A lone tryptophan, set in a loop near a cysteine and two glycines, is the most distinctive residue of the site examined here on a eumetazoan peptide-methionine (R)-S-oxide reductase, an enzyme that repairs oxidized methionine. The binder was an antibody Fv.

Target sequence: MSSQQSDPGVVDKSQLEEAKKKLTPEQYHVTQEKGTERPFSGVYNKHSEPGTYRCVVCNDLLFESDSKFDSGCGWPAFSDVIDKSKVKLTTDSSHGMIRTEVTCNNCGAHLGHVFDDGPRPTGQRYCINSCSLNFEAKR

Starting Fv: VH: QVQLVQSGAEVKKPGASVKVSCKAFGYTLTDNGMHWVRQAPGQGLEWVGWILPKKGLTKYAQKFQGRVTMTRDTSISTAYMELSRLRSDDTAVYYCARFLYGDDDEIEGVWGQGTMVTVSS VL: DIQMTQSPSSVSASVGDRVTIACRASQDVDLALNWYQQRPGKAPQLLIYAADSLASGVPSRFSGSGSGTDFTLTINSLQPEDFATYYCQQTLTFPFTFGGGTKLEIK

A model of the two together, with the target as the first chain:
């Protein structure tokens, strides 16, 4: 009845270190130092092509275009992650406010934050830095 | 030239409804959101809500939830805001707006001219 | 909802003066902060987006600064046409709330 599930794409530690060396300064700042790219500056802010979005560090699959929407906030917004196991949610109380940080569950890269003001049915808005993602178009 | 042109002023009695139109010229209503903002006489700006025209998704400020409906007709590049069960404190100028429009070196705001809605018995 | 608080509510200044207007958010809004100018009887006009970026056609005497919860609009060398009311607005989370406004009067 149930099949055994192999470990999803466990990324070798040496491969992660090599990937981090290839990051641009902005990608490193966002993914490794919990930085935030400037609003409206990211390549995927207005991007609407069909496809999928992967972690820029470890290439794990995170979001798909069907969940992407323009909230006008200046960062790419998604109403849902492709699978809950792909991200880790952590309470972030920096700057005196409680926000929920979103990190890649596979490699720990900082992606952005999730808010509960999103559209139905999820009510969620994942506000994600463009530079934490790589887009892969559908054929 | 990009413009948002709104329907004319309205005078309504308490309990009635009003529907304000906002027609876009010089661009097509698509996946970019349209906001509605109101301003009572002598007062500040108040965000009413937002609609994403292509998918019809909406969000409204809590105080308008249940009384406001935002719609669109993309074939004529027009957005609408309908406010029901009007009260005297709904008297205001109602604006449609694209808060940011354009590319990095030509970013501008685009606002309709405003529609005065007066609610009096 | 994120509350936006502006100060002062009004200010009188002379042509040539430097004026600063403060805006404080009740929660961290990163750089998602716009500034608008509204002249009497007119729709608001965008001055600054993303906290510090000038909108198209806005004179360089306008500048914005800040991040997180504390933001400032600065007008250097005030001109007669700068008589208006100024609003900040956060655009991080719905509802995209505005500050209460600052009325700038020219002496």
């Amino acid at each position: 009845m149930s099949s055994q599930q192999s470990d999803p794409g466990v990324v070798d530690k040496s491969q992660l270190e090599e990937a981090k060396k290839k990051l641009t300064p902005e990608q490193y700042h966002v993914t490794q130092e919990k930085g935030t790219e400037r609003p409206f500056s990211g390549v995927y802010n207005k991007h609407s092509e069909p496809g999928t979005y992967r972690c820029v560090v470890c290439n794990d699959l995170l979001f798909e275009s069907d969940s992407k929407f323009d909230s006008g906030c200046g960062w790419p917004a998604f109403s849902d992650v492709i699978d809950k196991s792909k991200v880790k949610l952590t309470t972030d109380s920096s700057h005196g406010m409680i926000r929920t940080e979103v990190t890649c569950n596979n490699c720990g890269a900082h992606l952005g934050h999730v808010f509960d003001d999103g559209p139905r049915p999820t009510g969620q808005r994942y506000c994600i830095n463009s530079c934490s993602l790589n887009f892969e178009a559908k054929r | 030239q990009v413009q948002l042109v709104q329907s004319g002023a309205e005078v309504k009695k308490p309990g009635a409804s009003v529907k304000v139109s906002c027609k876009a010229f010089g661009y097509t209503l698509t996946d970019n959101g349209m906001h509605w903002v109101r301003q009572a006489p002598g007062q500040g700006l108040e965000w009413v809500g937002w609609i994403l025209p292509k998918k019809g998704l909406t969000k409204y400020a809590q105080k308008f939830q249940g009384r406001v409906t935002m719609t669109r007709d993309t074939s004529i590049s027009t957005a609408y805001m309908e406010l029901s069960r009007l009260r005297s404190d709904d008297t205001a100028v109602y604006y449609c707006a694209r808060f940011l429009y354009g590319d990095d070196d030509e970013i501008e705001g685009v606002w309709g001219q405003g529609t005065m809605v007066t609610v009096s018995s | 909802d994120i509350q936006m608080t502006q100060s002062p509510s009004s200010v009188s200044a002379s042509v040539g003066d430097r004026v600063t207007i403060a805006c404080r958010a009740s929660q961290d809004v990163d750089l998602a902060l716009n500034w608008y100018q509204q002249r009497p009887g007119k729709a608001p006009q965008l001055l600054i987006y993303a906290a510090d970026s000038l909108a198209s056609g806005v004179p360089s005497r306008f500048s914005g600064s800040g991040s997180g919860t504390d933001f400032t609009l600065t007008i250097n060398s005030l001109q007669p046409e700068d008589f208006a009311t100024y609003y900040c607005q956060q655009t991080l989370t719905f509802p995209f709330t505005f500050g209460g406004g600052t009325k700038l009067e020219i002496k």

All structures and binding effects were predicted from computer-built interfaces, and none was measured. Residues are numbered sequentially along each chain rather than by an antibody convention. Each mutant was compared with the parent sequence, meaning the best design up to that point. The starting Fv could not be placed reliably on the target.

## Light-chain Ala32→Ile

Light-chain Ala32→Ile, in CDR-L1, weakened the modelled interaction. A branched hydrocarbon replaced a methyl group, but neither Fv had a dependable binding orientation, so contacts could not explain the loss. Alanine was kept.

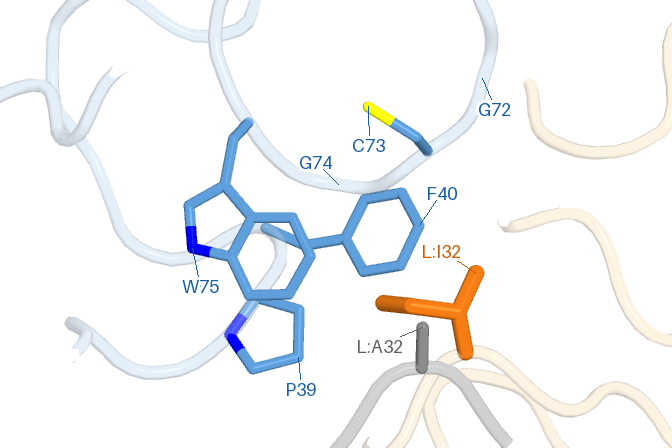
Light-chain Ala32→Ile, with the old side chain in gray, the new one in orange, and target residues including Pro39, Phe40, Cys73 and Trp75 in blue. The close-ups each come from a single predicted structure, whose polar contacts are dashed; a bond that most other predictions lack is treated as absent in the text.

## Light-chain Phe96→Val

With light-chain Phe96→Val, in CDR-L3, the modelled interaction was essentially unchanged. The complex remained poorly defined, so the result said little about the value of the aromatic ring. The substitution was not carried forward.

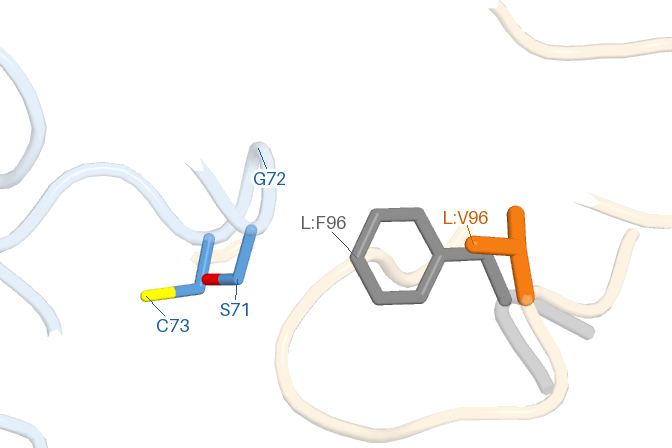
Light-chain Phe96→Val beside target Ser71, Gly72 and Cys73.

## Light-chain Leu31→Val

The CDR-L1 substitution light-chain Leu31→Val gave a weaker modelled interaction. Valine is shorter and branches closer to the backbone, but with the placement still uncertain, no particular contact could be blamed. The starting Fv remained the parent sequence.

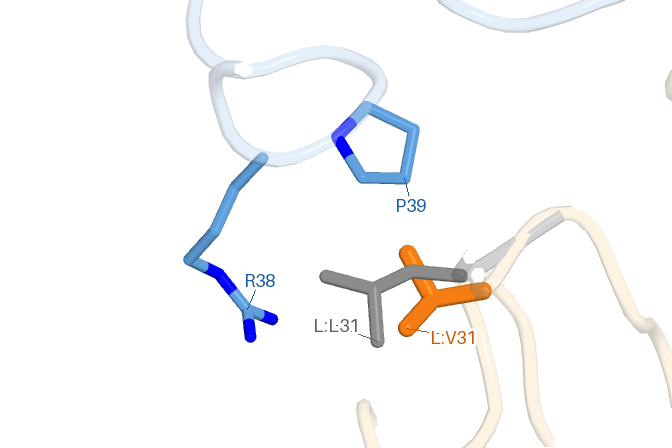
Light-chain Leu31→Val beside target Arg38 and Pro39.

## Heavy-chain Gly33→Asn

Heavy-chain Gly33→Asn, in CDR-H1, made the modelled interaction much stronger. The Fv now took a defined position, with the new side chain hydrogen-bonded to Asp70 in a target loop. An amide can donate a hydrogen bond to a carboxylate, whereas glycine has no side chain to offer, so the asparagine probably anchored the heavy chain. This mutant became the parent sequence.

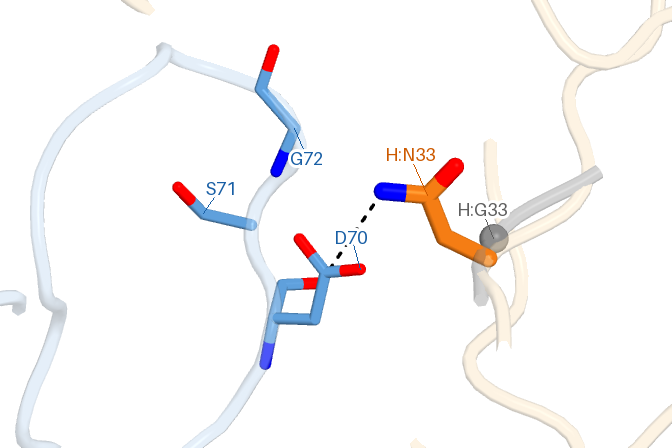
Heavy-chain Gly33→Asn with target Asp70, Ser71 and Gly72.

## Heavy-chain Phe99→Gly

After heavy-chain Phe99→Gly, in CDR-H3, the modelled interaction grew far stronger. Neither residue made a lasting contact with the target, and the changes lay elsewhere. Heavy-chain Asn32 gained a hydrogen bond to target Lys46, heavy-chain Asn33 settled against target Asp70, and heavy-chain Trp50 bonded to the backbone of target Ser71. Meanwhile, heavy-chain Lys59 stopped resting on target Asp117, and the heavy-chain Gly102 backbone lost its bond to target Lys46.

The benefit thus appeared indirect: removing the ring, or adding backbone flexibility, may have let neighbouring loops fit more closely. The substitution was carried forward.

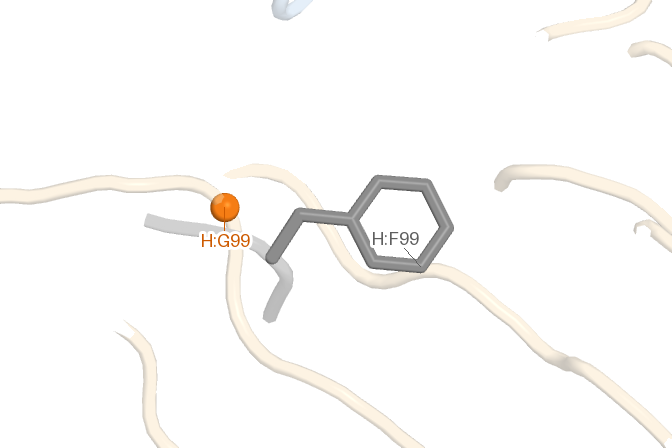
Heavy-chain Phe99→Gly, with no target residue near enough to be drawn.

## Light-chain Thr93→Lys

Light-chain Thr93→Lys, in CDR-L3, left the modelled interaction about as strong as before. Both side chains lay against target Phe115, lysine presumably through its hydrocarbon stem. Light-chain Asp30 gained a hydrogen bond to target Thr36, while light-chain Asp28 lost hydrogen bonds to target His95 and Arg99. Threonine was retained.

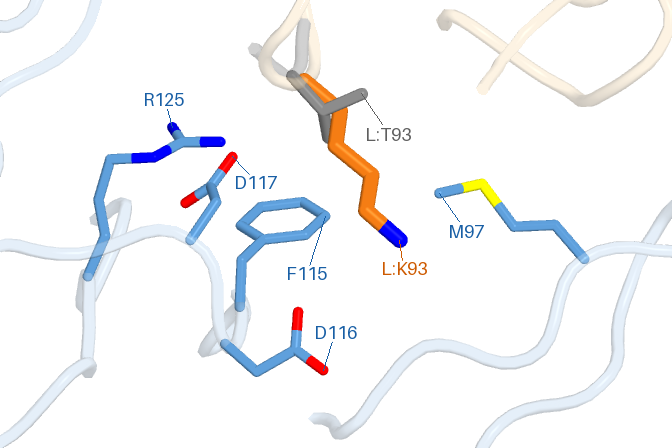
Light-chain Thr93→Lys among target Met97, Phe115, Asp116, Asp117 and Arg125.

## Light-chain Leu31→Phe

The light-chain Leu31→Phe mutant roughly matched the parent sequence in modelled strength. The ring covered target Arg38 and Pro39 as leucine had, suggesting that either hydrophobic side chain had enough reach. Heavy-chain Asn33 and Leu52 added contacts with target Asp70, but light-chain Ser53 lost its hydrogen bond to target Arg38. The substitution was not adopted.

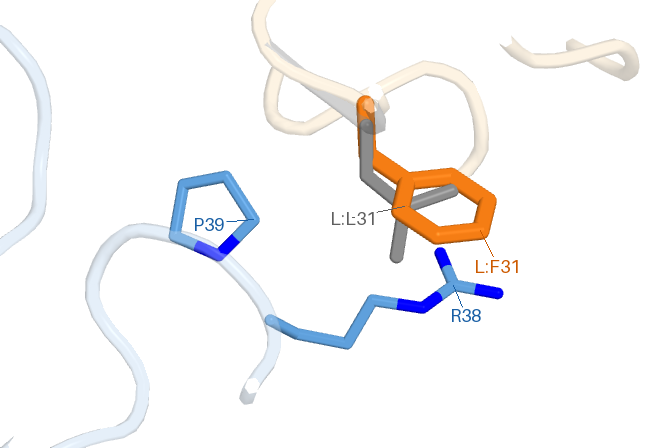
Light-chain Leu31→Phe next to target Arg38 and Pro39.

## Heavy-chain Asn33→Ser

Heavy-chain Asn33→Ser sharply weakened the modelled interaction. Asparagine had both hydrogen-bonded to target Asp70 and pressed against it, whereas serine only grazed it. Hydrogen bonds from heavy-chain Asn32, heavy-chain Trp50 and light-chain Ala50 to target Lys46, Ser71 and Arg38, respectively, also disappeared, although heavy-chain Asp104 gained contact with target Ser41.

Like glycine, serine was probably too short to hold the target aspartate, so polarity alone did not seem sufficient. Asparagine stayed.

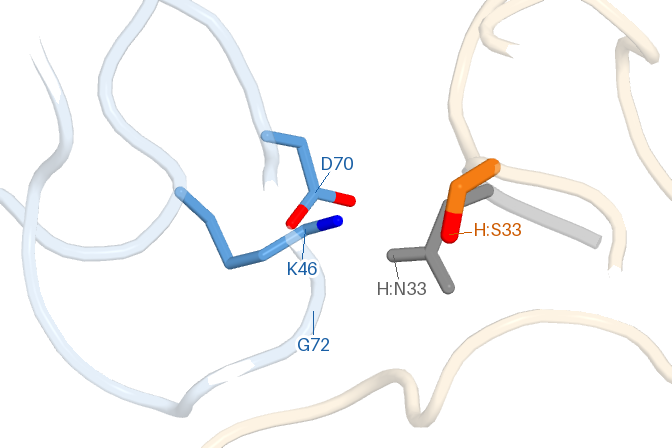
Heavy-chain Asn33→Ser with target Lys46, Asp70 and Gly72.

## Heavy-chain Asn32→Tyr

With heavy-chain Asn32→Tyr, in CDR-H1, the modelled interaction became much weaker. The hydrogen bond to target Lys46 was lost, and tyrosine found no stable partner on the target. Heavy-chain Asn33 also lost its bond to target Asp70, as did the light-chain Asp28 backbone to target Arg99. New packing of heavy-chain Lys59 and Tyr101 against target Asp117 and Lys46, respectively, did not compensate. The bulky ring may have displaced the adjacent anchor, and the mutant was set aside.

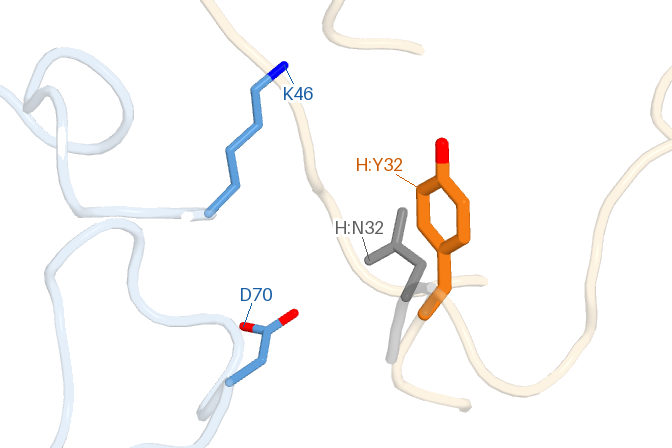
Heavy-chain Asn32→Tyr near target Lys46 and Asp70.

## Heavy-chain Leu52→Asp

Heavy-chain Leu52→Asp, in CDR-H2, strengthened the modelled interaction. Leucine had leaned on target Phe69, while aspartate hydrogen-bonded to the backbone of target Asp70. That target residue also gained a bond from the heavy-chain Asn33 backbone, along with packing and a bond to its own backbone from heavy-chain Trp50. A salt bridge between light-chain Asp30 and target Arg99 was lost.

A carboxylate is a good acceptor for a backbone NH, and this pairing may have drawn the target loop closer to the heavy chain. The mutant became the parent sequence.

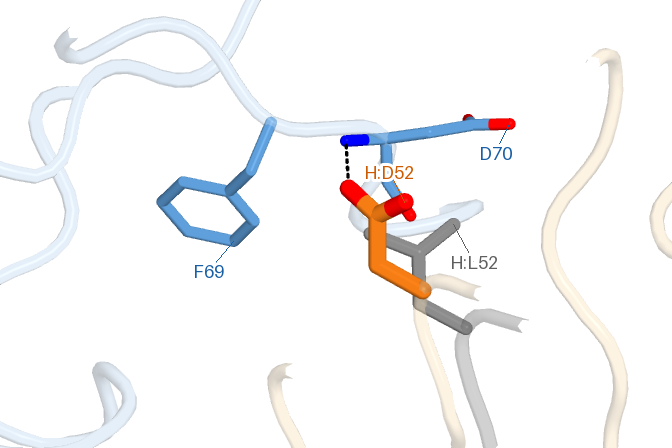
Heavy-chain Leu52→Asp beside target Phe69 and Asp70.

## Light-chain Asp28→Ser

Light-chain Asp28→Ser, in CDR-L1, made little difference to the modelled interaction. Serine kept the backbone hydrogen bond to target Arg99 but gave up the salt bridge to it, along with the contacts to target His95 and Met97. Light-chain Asp30 formed a salt bridge with that arginine instead, which may have offset the losses. The parent sequence was retained.

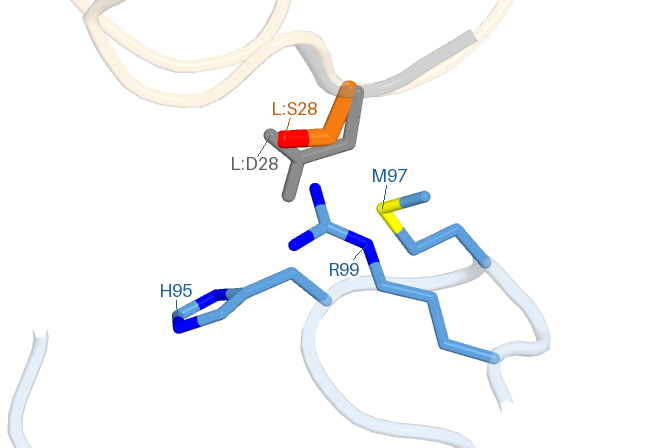
Light-chain Asp28→Ser with target His95, Met97 and Arg99.

## Heavy-chain Asn32→Ser

In the heavy-chain Asn32→Ser mutant, the modelled interaction held steady. Serine lacked the hydrogen bond to target Lys46 and merely brushed that residue and target Asp70, while other contacts were preserved. The bond therefore seemed dispensable, and the earlier tyrosine penalty more likely reflected bulk. Asparagine was kept.

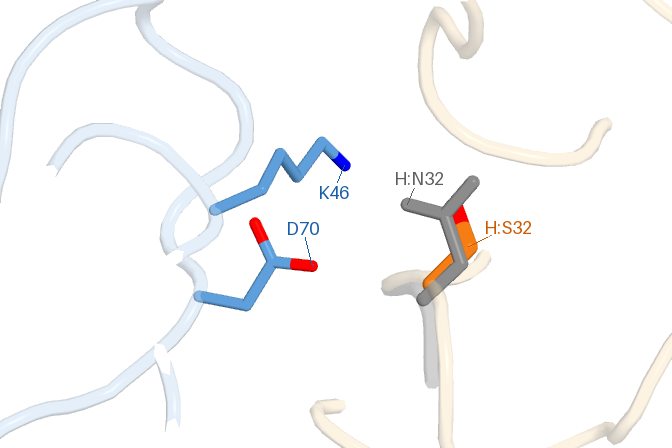
Heavy-chain Asn32→Ser near target Lys46 and Asp70.

## Light-chain Ala32→Tyr

Light-chain Ala32→Tyr produced a far weaker modelled interaction. Alanine had sat against target Trp75, and tyrosine touched both this residue and target Cys73. However, heavy-chain Trp50 lost its bond to the target Ser71 backbone, and light-chain Asp28 lost its backbone bond and salt bridge to target Arg99, which paired with light-chain Asp30 instead.

Together with the isoleucine result, this suggested that there was little room beside the target tryptophan, and that a large side chain shifted the Fv. Alanine remained in place.

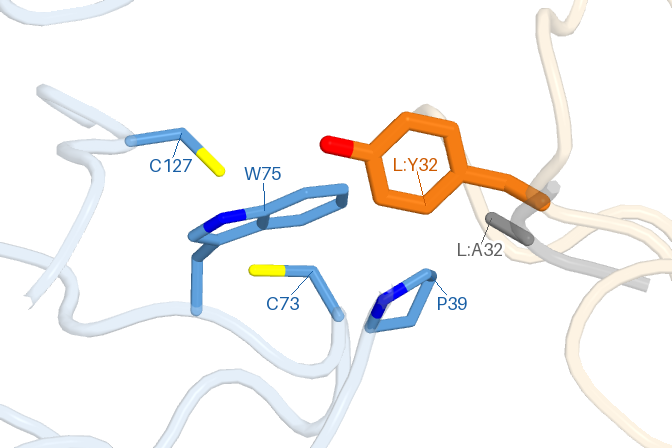
Light-chain Ala32→Tyr among target Pro39, Cys73, Trp75 and Cys127.

## Heavy-chain Leu100→Pro

Heavy-chain Leu100→Pro, in CDR-H3, had no appreciable effect on the modelled interaction. Both residues rested against target Phe40, so the nonpolar proline ring apparently served as well as leucine despite its stiffer backbone. The substitution was not carried forward.

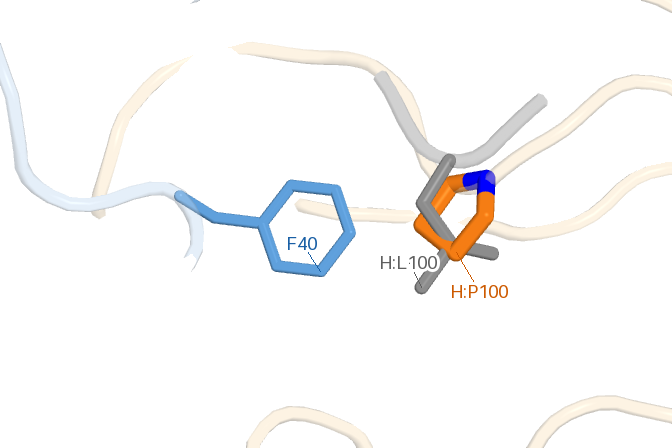
Heavy-chain Leu100→Pro next to target Phe40.

## Heavy-chain Asp52→Asn

After heavy-chain Asp52→Asn, the modelled interaction was weaker. Asparagine still bonded to the backbone of target Asp70, but the surrounding network changed. Heavy-chain Trp50 lost its bond and packing with that residue, and heavy-chain Asn33 exchanged a bond from its own backbone for one to the target's backbone. Light-chain Asp30 regained its salt bridge with target Arg99.

Because the two side chains are similar in size, the carboxylate itself probably organized this region better than either the amide or leucine. Aspartate was retained.

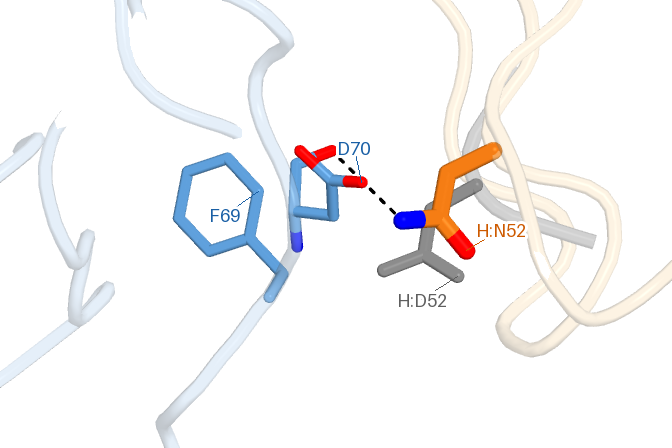
Heavy-chain Asp52→Asn beside target Phe69 and Asp70.

## Light-chain Thr93→Lys with heavy-chain Asp52

Light-chain Thr93→Lys, repeated on the newer parent sequence, again left the modelled strength about level. This time lysine gave up contact with target Phe115, formed a salt bridge with target Asp116 and lay along target Asp117. Heavy-chain Lys59 lost its bond to the target Asp117 backbone, and light-chain Asp28 its packing against target His95. These losses may have cancelled the new charge pairing, and threonine stayed.

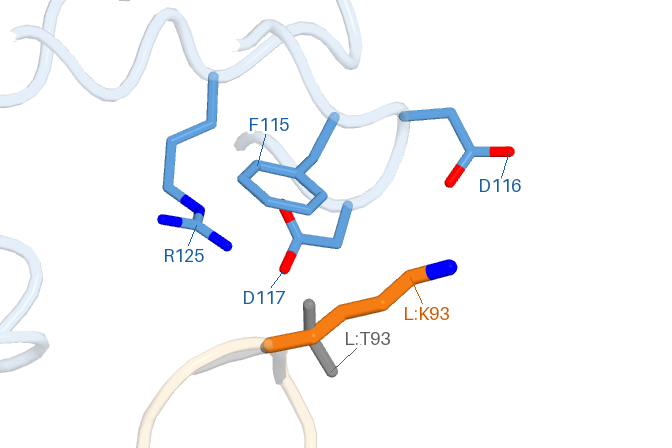
Light-chain Thr93→Lys with target Phe115, Asp116, Asp117 and Arg125.

## Heavy-chain Ile107→Met

Heavy-chain Ile107→Met, in CDR-H3, made the modelled interaction neither clearly stronger nor weaker. Isoleucine had scarcely reached target Phe40, whereas the longer methionine lay against it. The contacts did not explain why this brought no gain, and the parent sequence was kept.

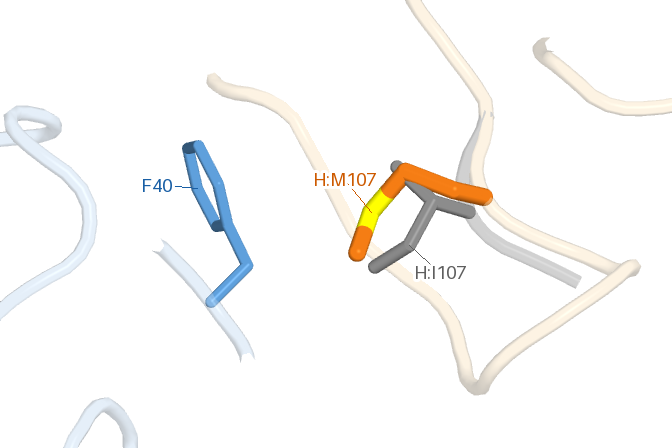
Heavy-chain Ile107→Met next to target Phe40.

## Final design

The best design carried heavy-chain Gly33→Asn/Leu52→Asp/Phe99→Gly with the starting light chain. Its modelled interaction was far stronger than that of the starting Fv, and its interface was predicted with confidence.

Final Fv: VH: QVQLVQSGAEVKKPGASVKVSCKAFGYTLTDNNMHWVRQAPGQGLEWVGWIDPKKGLTKYAQKFQGRVTMTRDTSISTAYMELSRLRSDDTAVYYCARGLYGDDDEIEGVWGQGTMVTVSS VL: DIQMTQSPSSVSASVGDRVTIACRASQDVDLALNWYQQRPGKAPQLLIYAADSLASGVPSRFSGSGSGTDFTLTINSLQPEDFATYYCQQTLTFPFTFGGGTKLEIK

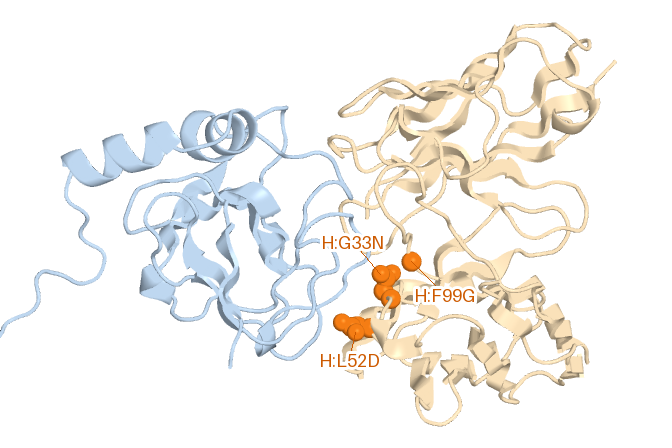
The whole final complex, with the target in pale blue, the Fv in pale orange and the side chains that differ from the start as orange spheres.

## What the target wants from a binder

The predictions favored a polar grip on target Asp70 and its loop. This came from asparagine at heavy-chain position 33 and aspartate at heavy-chain position 52, alongside heavy-chain Trp50. Glycine was strongly preferred to phenylalanine at heavy-chain position 99, apparently for indirect reasons.

On the light chain, they favored a small residue at position 32 against target Trp75, and leucine or phenylalanine at position 31 against target Arg38 and Pro39. Either leucine or proline at heavy-chain position 100 suited target Phe40. Light-chain Leu92 and Phe94 and heavy-chain Lys55 also contacted the target but, like heavy-chain Trp50, were never varied.

The predictions were indifferent to serine at heavy-chain position 32 or light-chain position 28, and gave no reward for the new contacts of light-chain Lys93 or heavy-chain Met107. They argued against valine at light-chain position 31, though only in a poorly defined complex, and against leucine or asparagine at heavy-chain position 52. Most of all, they disfavored glycine or serine at heavy-chain position 33, phenylalanine at heavy-chain position 99, and a bulky tyrosine at position 32 of either chain.